# Designing a minibinder for a Coniophora puteana CENP-V/GFA protein

The target is a CENP-V/GFA domain-containing protein from Coniophora puteana.

Target sequence: MATHTQGEEKRKVRGSCLCKTVRYELNADADMVWYNICHCIDCRKASGSAFSLDICFSETRSEYKITQGEDALGCWIERNTVSGNPVSRYFCTKCGSLVKLGNPLKPDRHDQSGGGHTPEERERLDRVFVAAGTLDDPVTWVPSQEVFCKDRLPWLQESGLDVPQLHME

Starting binder: RLLAENVPQYVEHILFMHPERNDDGDGDGGAAARAEYKEELERARVAFDAYKARNPATPATERTYRMLDVMLDAQLARLQ

Co-folded model of the target and the binder:
């Protein structure tokens, strides 16, 4: 019914690292681009888990922002991926929690190096990948697919996860 | 398997967040992994083209479709 935001910017979802030094928020009503269960070996090692849960949002439309502890947020850039795209993995330097993944670092996408971005590049760069385990607020969001199922641990196939399952895809 | 509704999400994932390492050290410099990835991208191109035929672009999806087309073409050219 009400389509205005008259004093109703309370649809925020918050997250934090284990020690609570790093905190973030985003709009709960933002369009989710995708929500994956990723079984790839790199994600298993980076998360220390049988799989990772990565939620992709538009960074601008979701209004994602670090609200506390940005100076404690470390970044490790994974290179030599099969796709050729580096992956930035952000973690709390105090407790180690993986907080988000990011787009590959490029020659400044904000005009610092004299490059305007095409609309396609701006869309690609406008992504944040939230590590779902760091969410503090209960959400009803569910994964839309499993990816890299060829690397899924054998016992997990009996879990009964009822989502689309993609081989390498 | 790949669902019709998930094709653009899948294509974006494999183009953008495909972090499988190239470092297996088996003496082929990662050639097998790149070949497998090329085959996956070829399947993704076919699936995405079929998806677009069933789901013509709208103003809301047009930029995403072009982004994925550009990235798919660039990756397939790189892997030739």

Nothing here was measured in a lab: every structure and outcome is a computed prediction.

## The central loop and its neighbors

Problem: Can the Y10H, E20Q, Q75M mutant out-bind the starting design? The binder's Tyr10 (helix 1) rests on the target's Leu166, and its Gln75 (helix 3) hydrogen-bonds to the target's Ser83 backbone. Binder loop residue Glu20 pairs backbones with the target's Val82 and forms a salt bridge with Lys150, close to the like-charged Asp151.

Solution: No, a tie is predicted. His10 touches the target's Leu166 and Glu169, Met75 leans on Ser83, and Gln20 loses both the salt bridge and the backbone pairing. Relief from repulsion may offset these losses. The parent sequence, our best so far, stays unchanged.

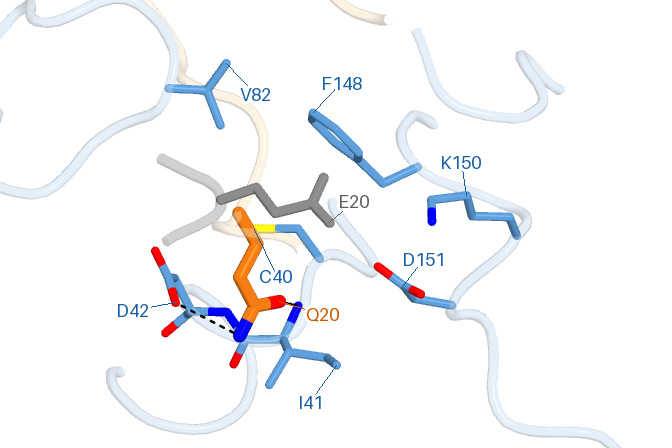
E20Q near the target's Val82, Lys150 and Asp151, with the old side chain gray, the new one orange and target residues blue. Here and below, any dashes link polar atoms that lie close in one sampled model; the text goes by what most predictions agree on, which may be fewer bonds.

Problem: Is binding worse or better with E20G and R63L? Alongside the Glu20 contacts just described, the binder's Arg63 (helix 3) lies against the target's Glu123.

Solution: Better, in the prediction. Gly20 keeps the backbone bond to the target's Val82 without bringing a charge near Asp151, while Leu63 spreads across the target's Pro119, Glu120 and Glu123. Either could help, since even glutamates offer leucine a nonpolar stem. Both substitutions enter the parent sequence.

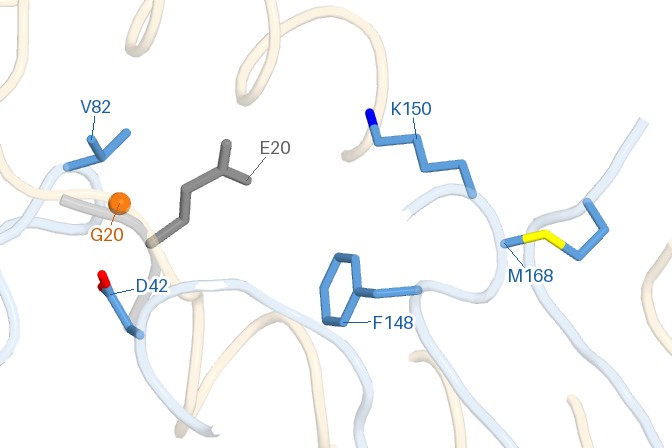
E20G beside the target's Asp42, Val82 and Lys150.

Problem: Are I14W and L15Y likely to harm binding? In the binder's helix 1, Ile14 grazes the target's Phe148, and Leu15 bonds through its backbone to the target's Asn85.

Solution: No, they are predicted to be neutral and are not kept. Trp14 settles on Phe148, and Tyr15 retains its bond and reaches the target's Arg124. The binder's Asn22 loses hydrogen bonds, however, perhaps canceling the extra packing.

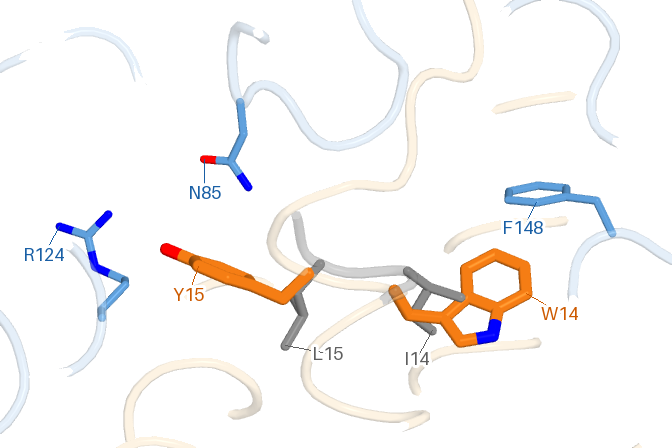
L15Y and I14W with the target's Asn85, Arg124 and Phe148.

## From the N-terminus to helix 3

Problem: Should the L3M, M67E mutant count as a downgrade? The binder's N-terminal Leu3 touches the target's Pro164 and Leu166, while its Met67 (helix 3) covers the target's Glu123 and Arg124.

Solution: Yes, a predicted downgrade, so the parent sequence stands. The binder cannot be placed reliably, leaving no new contacts to read. Repulsion between Glu67 and the target's nearby glutamates is plausible, though L3M may contribute.

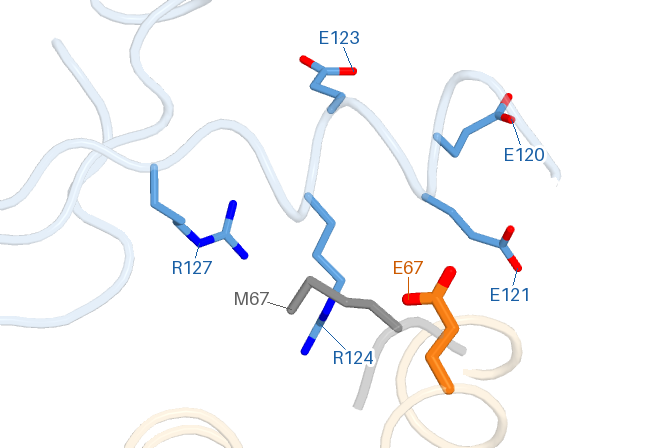
M67E with the target's Glu120, Glu121, Glu123 and Arg124.

Problem: Are G20N, D23N and R78K worth making? In the binder's loop, Gly20 pairs with the target's Val82 and Asp23 brushes its Asn80. The binder's Arg78 (helix 3) bonds to the target's Val82 and Ser83 backbones.

Solution: Not for binding, as no change is expected. Asn20 bonds to the target's Asp42 and Asn80, and Asn23 also bonds to Asn80. The shorter Lys78 loses arginine's bonds, so this looks like an even exchange. None is kept.

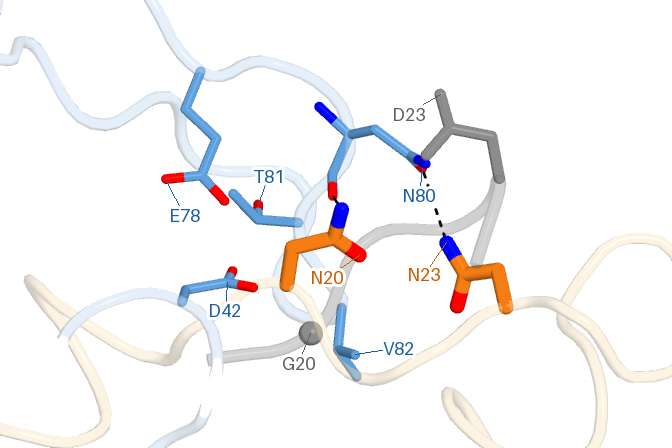
G20N and D23N near the target's Asp42, Asn80 and Val82.

Problem: Do L2P and M67Y weaken or strengthen binding? The binder's N-terminal Leu2 sits on the target's Leu166, and its Met67 on the target's Glu123 and Arg124.

Solution: Neither; predicted binding holds steady, and so does the parent sequence. Pro2 makes no lasting contact, while Tyr67 lies across the target's Glu120, Glu121 and Arg124. This charged patch seems to accept a large, uncharged side chain.

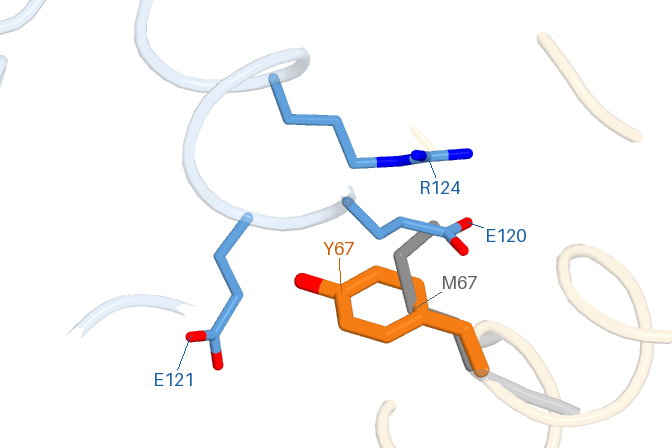
M67Y near the target's Glu120, Glu121 and Arg124, with the old binder laid onto the new pose.

Problem: Can the E12L, R21K mutant out-bind the parent sequence? The binder's Glu12 (helix 1) touches the target's Trp34 and forms a salt bridge with Arg127. Binder loop residue Arg21 pairs with the target's Glu78 and bonds to its Arg79 backbone.

Solution: No, it is predicted to fall short and is dropped. No dependable binding pose emerges. Leucine cannot form a salt bridge, and lysine offers fewer hydrogen-bonding options than arginine, so either substitution could be responsible.

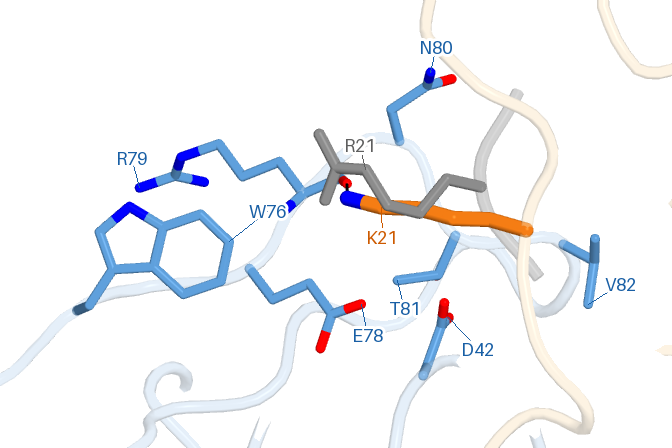
R21K with the target's Asp42, Glu78 and Arg79.

Problem: Is binding worse or better with L3I, L15V and L63V? The binder's Leu3 touches the target's Pro164 and Leu166, its Leu15 bonds to the target's Asn85, and its Leu63 spans the target's Pro119, Glu120 and Glu123.

Solution: Neither, by prediction, so none is adopted. Ile3 keeps Pro164, Val15 keeps the backbone bond, and Val63 keeps Pro119 and Glu123. These nonpolar replacements apparently preserve enough of the fit.

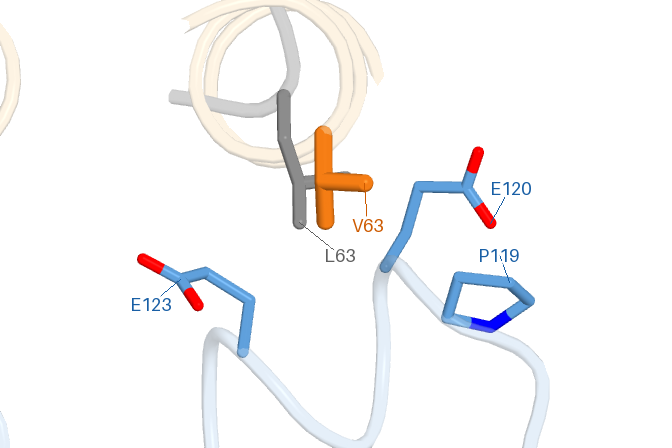
L63V against the target's Pro119, Glu120 and Glu123.

## Along the three helices

Problem: Is A44L likely to be harmful? The binder's Ala44, in helix 2, has no consistent contact with the target.

Solution: No, it is predicted to be neutral and is left out. Leu44 makes no stable contact either, which probably leaves its added bulk little to do.

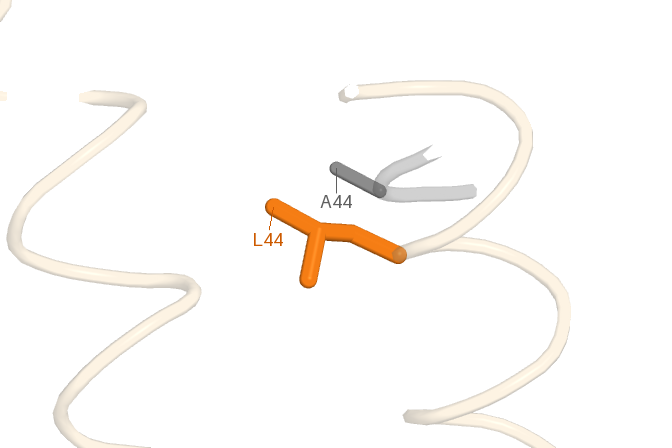
A44L, with no target residue close enough to draw.

Problem: Would H13F be a step down from the parent sequence? The binder's His13 (helix 1) hydrogen-bonds to the target's Asn36 and nestles against Asn36 and Val147.

Solution: No, the prediction is a sideways move, and His13 stays. Phe13 gives up the bond but adds the target's Trp34 and Phe148 to its contacts. Aromatic packing may make up for the polar loss.

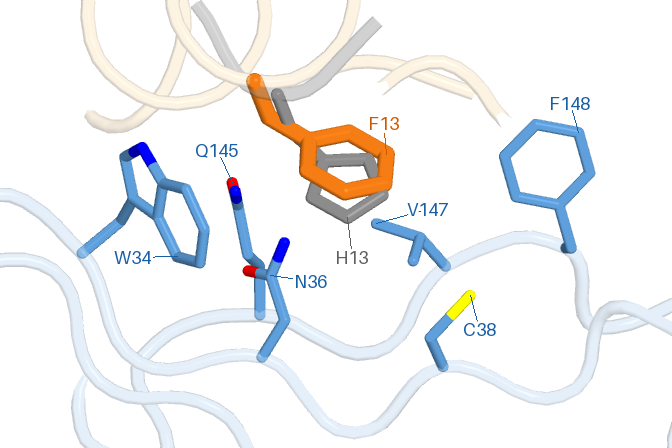
H13F among the target's Trp34, Asn36, Val147 and Phe148.

Problem: Are F16Y and A33S worth it? The binder's Phe16 ends helix 1 against the target's Arg124, Arg127 and Phe129. Its Ala33 (helix 2) only skims the target's Val82.

Solution: Not for binding; no change is expected, and neither is kept. Tyr16 retains the ring contacts, reaches the target's Pro104 and bonds to its Arg124 backbone, while Ser33 remains peripheral. The contacts do not explain why these additions bring no gain.

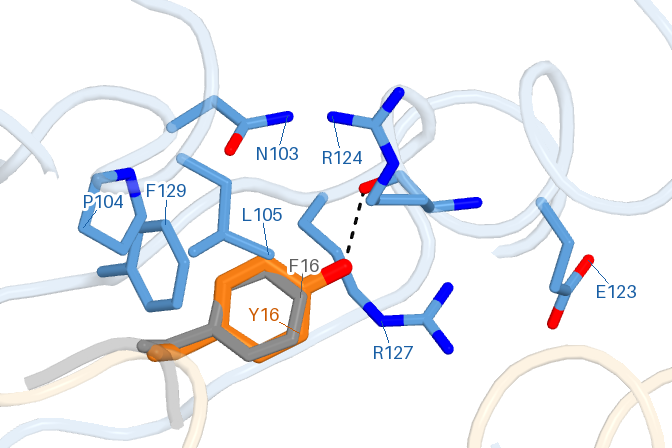
F16Y with the target's Pro104, Arg124, Arg127 and Phe129.

Problem: Do R1P and M71Q weaken or strengthen binding? The binder's Arg1 lightly brushes the target's Gln165, Leu166 and His167, and its Met71 (helix 3) rests on the target's Arg124.

Solution: Neither is predicted, so the parent sequence remains. Pro1 has no persistent contact, but probably had little to lose. Gln71, similar in length to methionine, still rests on Arg124.

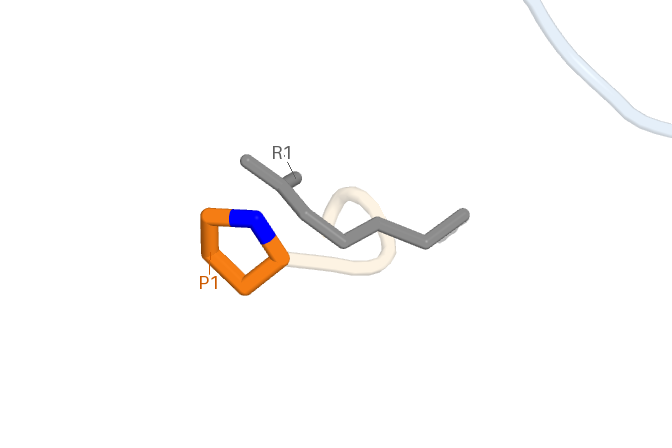
R1P with the old binder laid onto the new pose and no target residue close enough to draw.

Problem: Can the Q9E, L63Q mutant out-bind the parent sequence? The binder's Gln9 (helix 1) lies on the target's Trp34, and its Leu63 on the target's Pro119, Glu120 and Glu123.

Solution: No, it falls short in the prediction and is discarded. Glu9 only grazes the target's Val33 and Trp34, Gln63 loses hold, and the binder's Gly20 and Arg21 shed bonds. Added charge or polarity may suit these packing sites poorly, though the two effects cannot be separated.

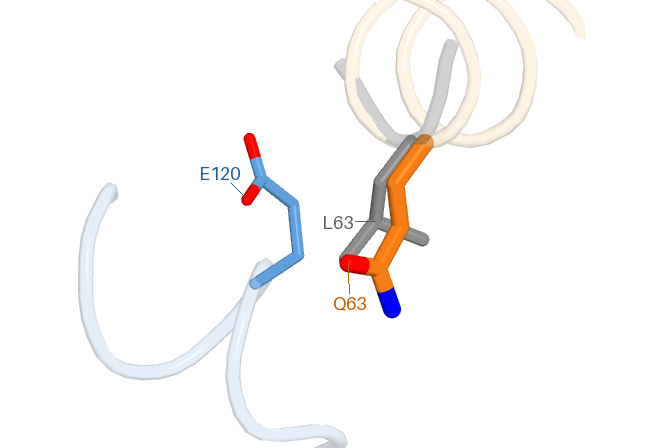
L63Q near the target's Glu120, with the old binder laid onto the new pose.

Problem: Is binding worse or better with E39R? The binder's Glu39, in helix 2, makes no sustained target contact.

Solution: Better, as modelled, and E39R joins the parent sequence. Arg39 has no sustained contact either, though the binder's Asn6 gains a bond to the target's Ser144 backbone. That bond also appears in mutants that tie, so the contacts leave this gain unexplained. Longer-range electrostatics is one possibility.

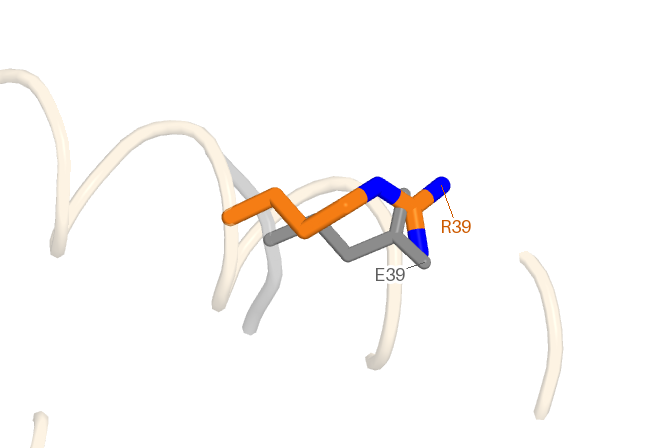
E39R, with no target residue near enough to be shown.

## Where helix 1 meets the loop

Problem: Are L3V, F16Q and H18Y likely to harm binding? The binder's Leu3 touches the target's Pro164, and its Phe16 the target's Arg124, Arg127 and Phe129. Binder loop residue His18 bonds to the target's Asp42 and contacts Thr81 and Ser83.

Solution: No, a large benefit is predicted, and all three enter the parent sequence. Val3 keeps Pro164. Gln16 bonds to the target's Arg124 backbone and, through its own backbone, to Asn85. Tyr18 packs against the target's Val82 and Phe148, while the binder's Met17 and Pro19 gain contacts. The loop may be better seated, but no single substitution can take the credit.

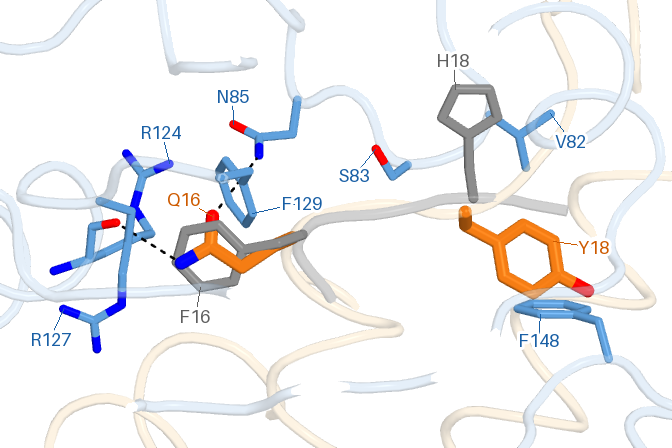
H18Y and F16Q with the target's Val82, Asn85, Arg124 and Phe148.

Problem: Should the L15A mutant be considered a downgrade? In the current parent sequence, the binder's Leu15 only just reaches the target's Asn85.

Solution: Yes, a large predicted downgrade, so Leu15 stays. Ala15 forms a backbone bond to Asn85, yet the binder's Asn6, Glu12 and His13 lose packing contacts. Tyrosine and valine were tolerated here in an earlier parent sequence, so some bulk may be needed to position helix 1.

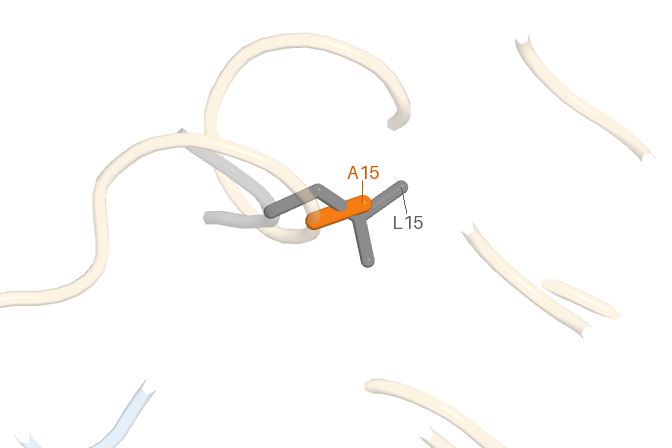
L15A, with no target residue within drawing distance.

Problem: Is Q16S worth making? The binder's Gln16 hydrogen-bonds to the target's Asn85 and to its Arg124 backbone.

Solution: Probably not; binding is predicted to fall, and Gln16 stays. Ser16 merely brushes the target's Ser83 and Asn85, and other helix 1 contacts slip. Serine is probably too short to reach Arg124, as phenylalanine, tyrosine and glutamine all can.

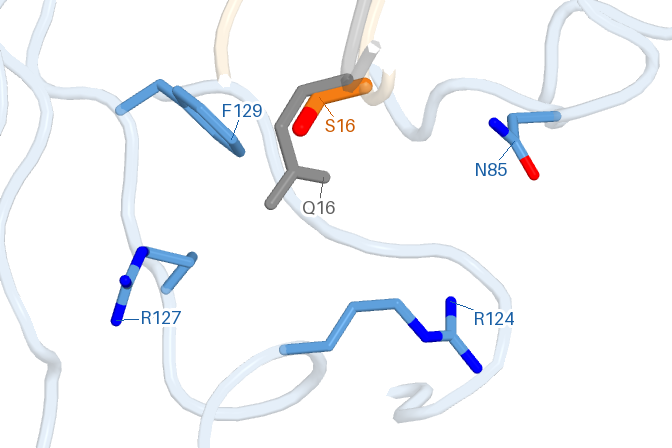
Q16S with the target's Asn85, Arg124, Arg127 and Phe129.

## The whole interface

The best design overall carries L3V, F16Q, H18Y, E20G, E39R and R63L. It is predicted to bind far better than the starting design, with a confidently modelled interface.

Final binder: RLVAENVPQYVEHILQMYPGRNDDGDGDGGAAARAEYKRELERARVAFDAYKARNPATPATELTYRMLDVMLDAQLARLQ

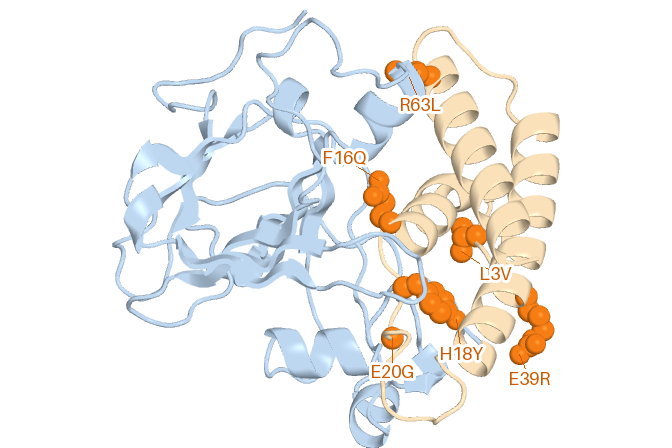
The final complex, with the target pale blue, the binder pale orange and side chains that differ from the start as orange spheres.

Along the binder's helix 1, the predictions favor Gln9 and a ring at 13 against the target's Trp34, with Glu12 paired to the target's Arg127. They also favor some bulk at binder position 15, and a side chain at 16 long enough to reach the target's Arg124.

In the binder's loop, the favored arrangement puts Tyr18 against the target's Val82 and Phe148, an uncharged residue at 20, and Arg21 by the target's Asp42 and Glu78. In helix 3, it places a nonpolar residue at 63 on the target's Pro119, and a large uncharged one at 67 on its Arg124. Arginine is preferred to glutamate at binder position 39, for reasons that remain unclear.

The predictions argue most directly against shrinking binder residues 15 and 16. The pairs L3M with M67E, E12L with R21K, and Q9E with L63Q are also best avoided, although the harmful member of each is unresolved.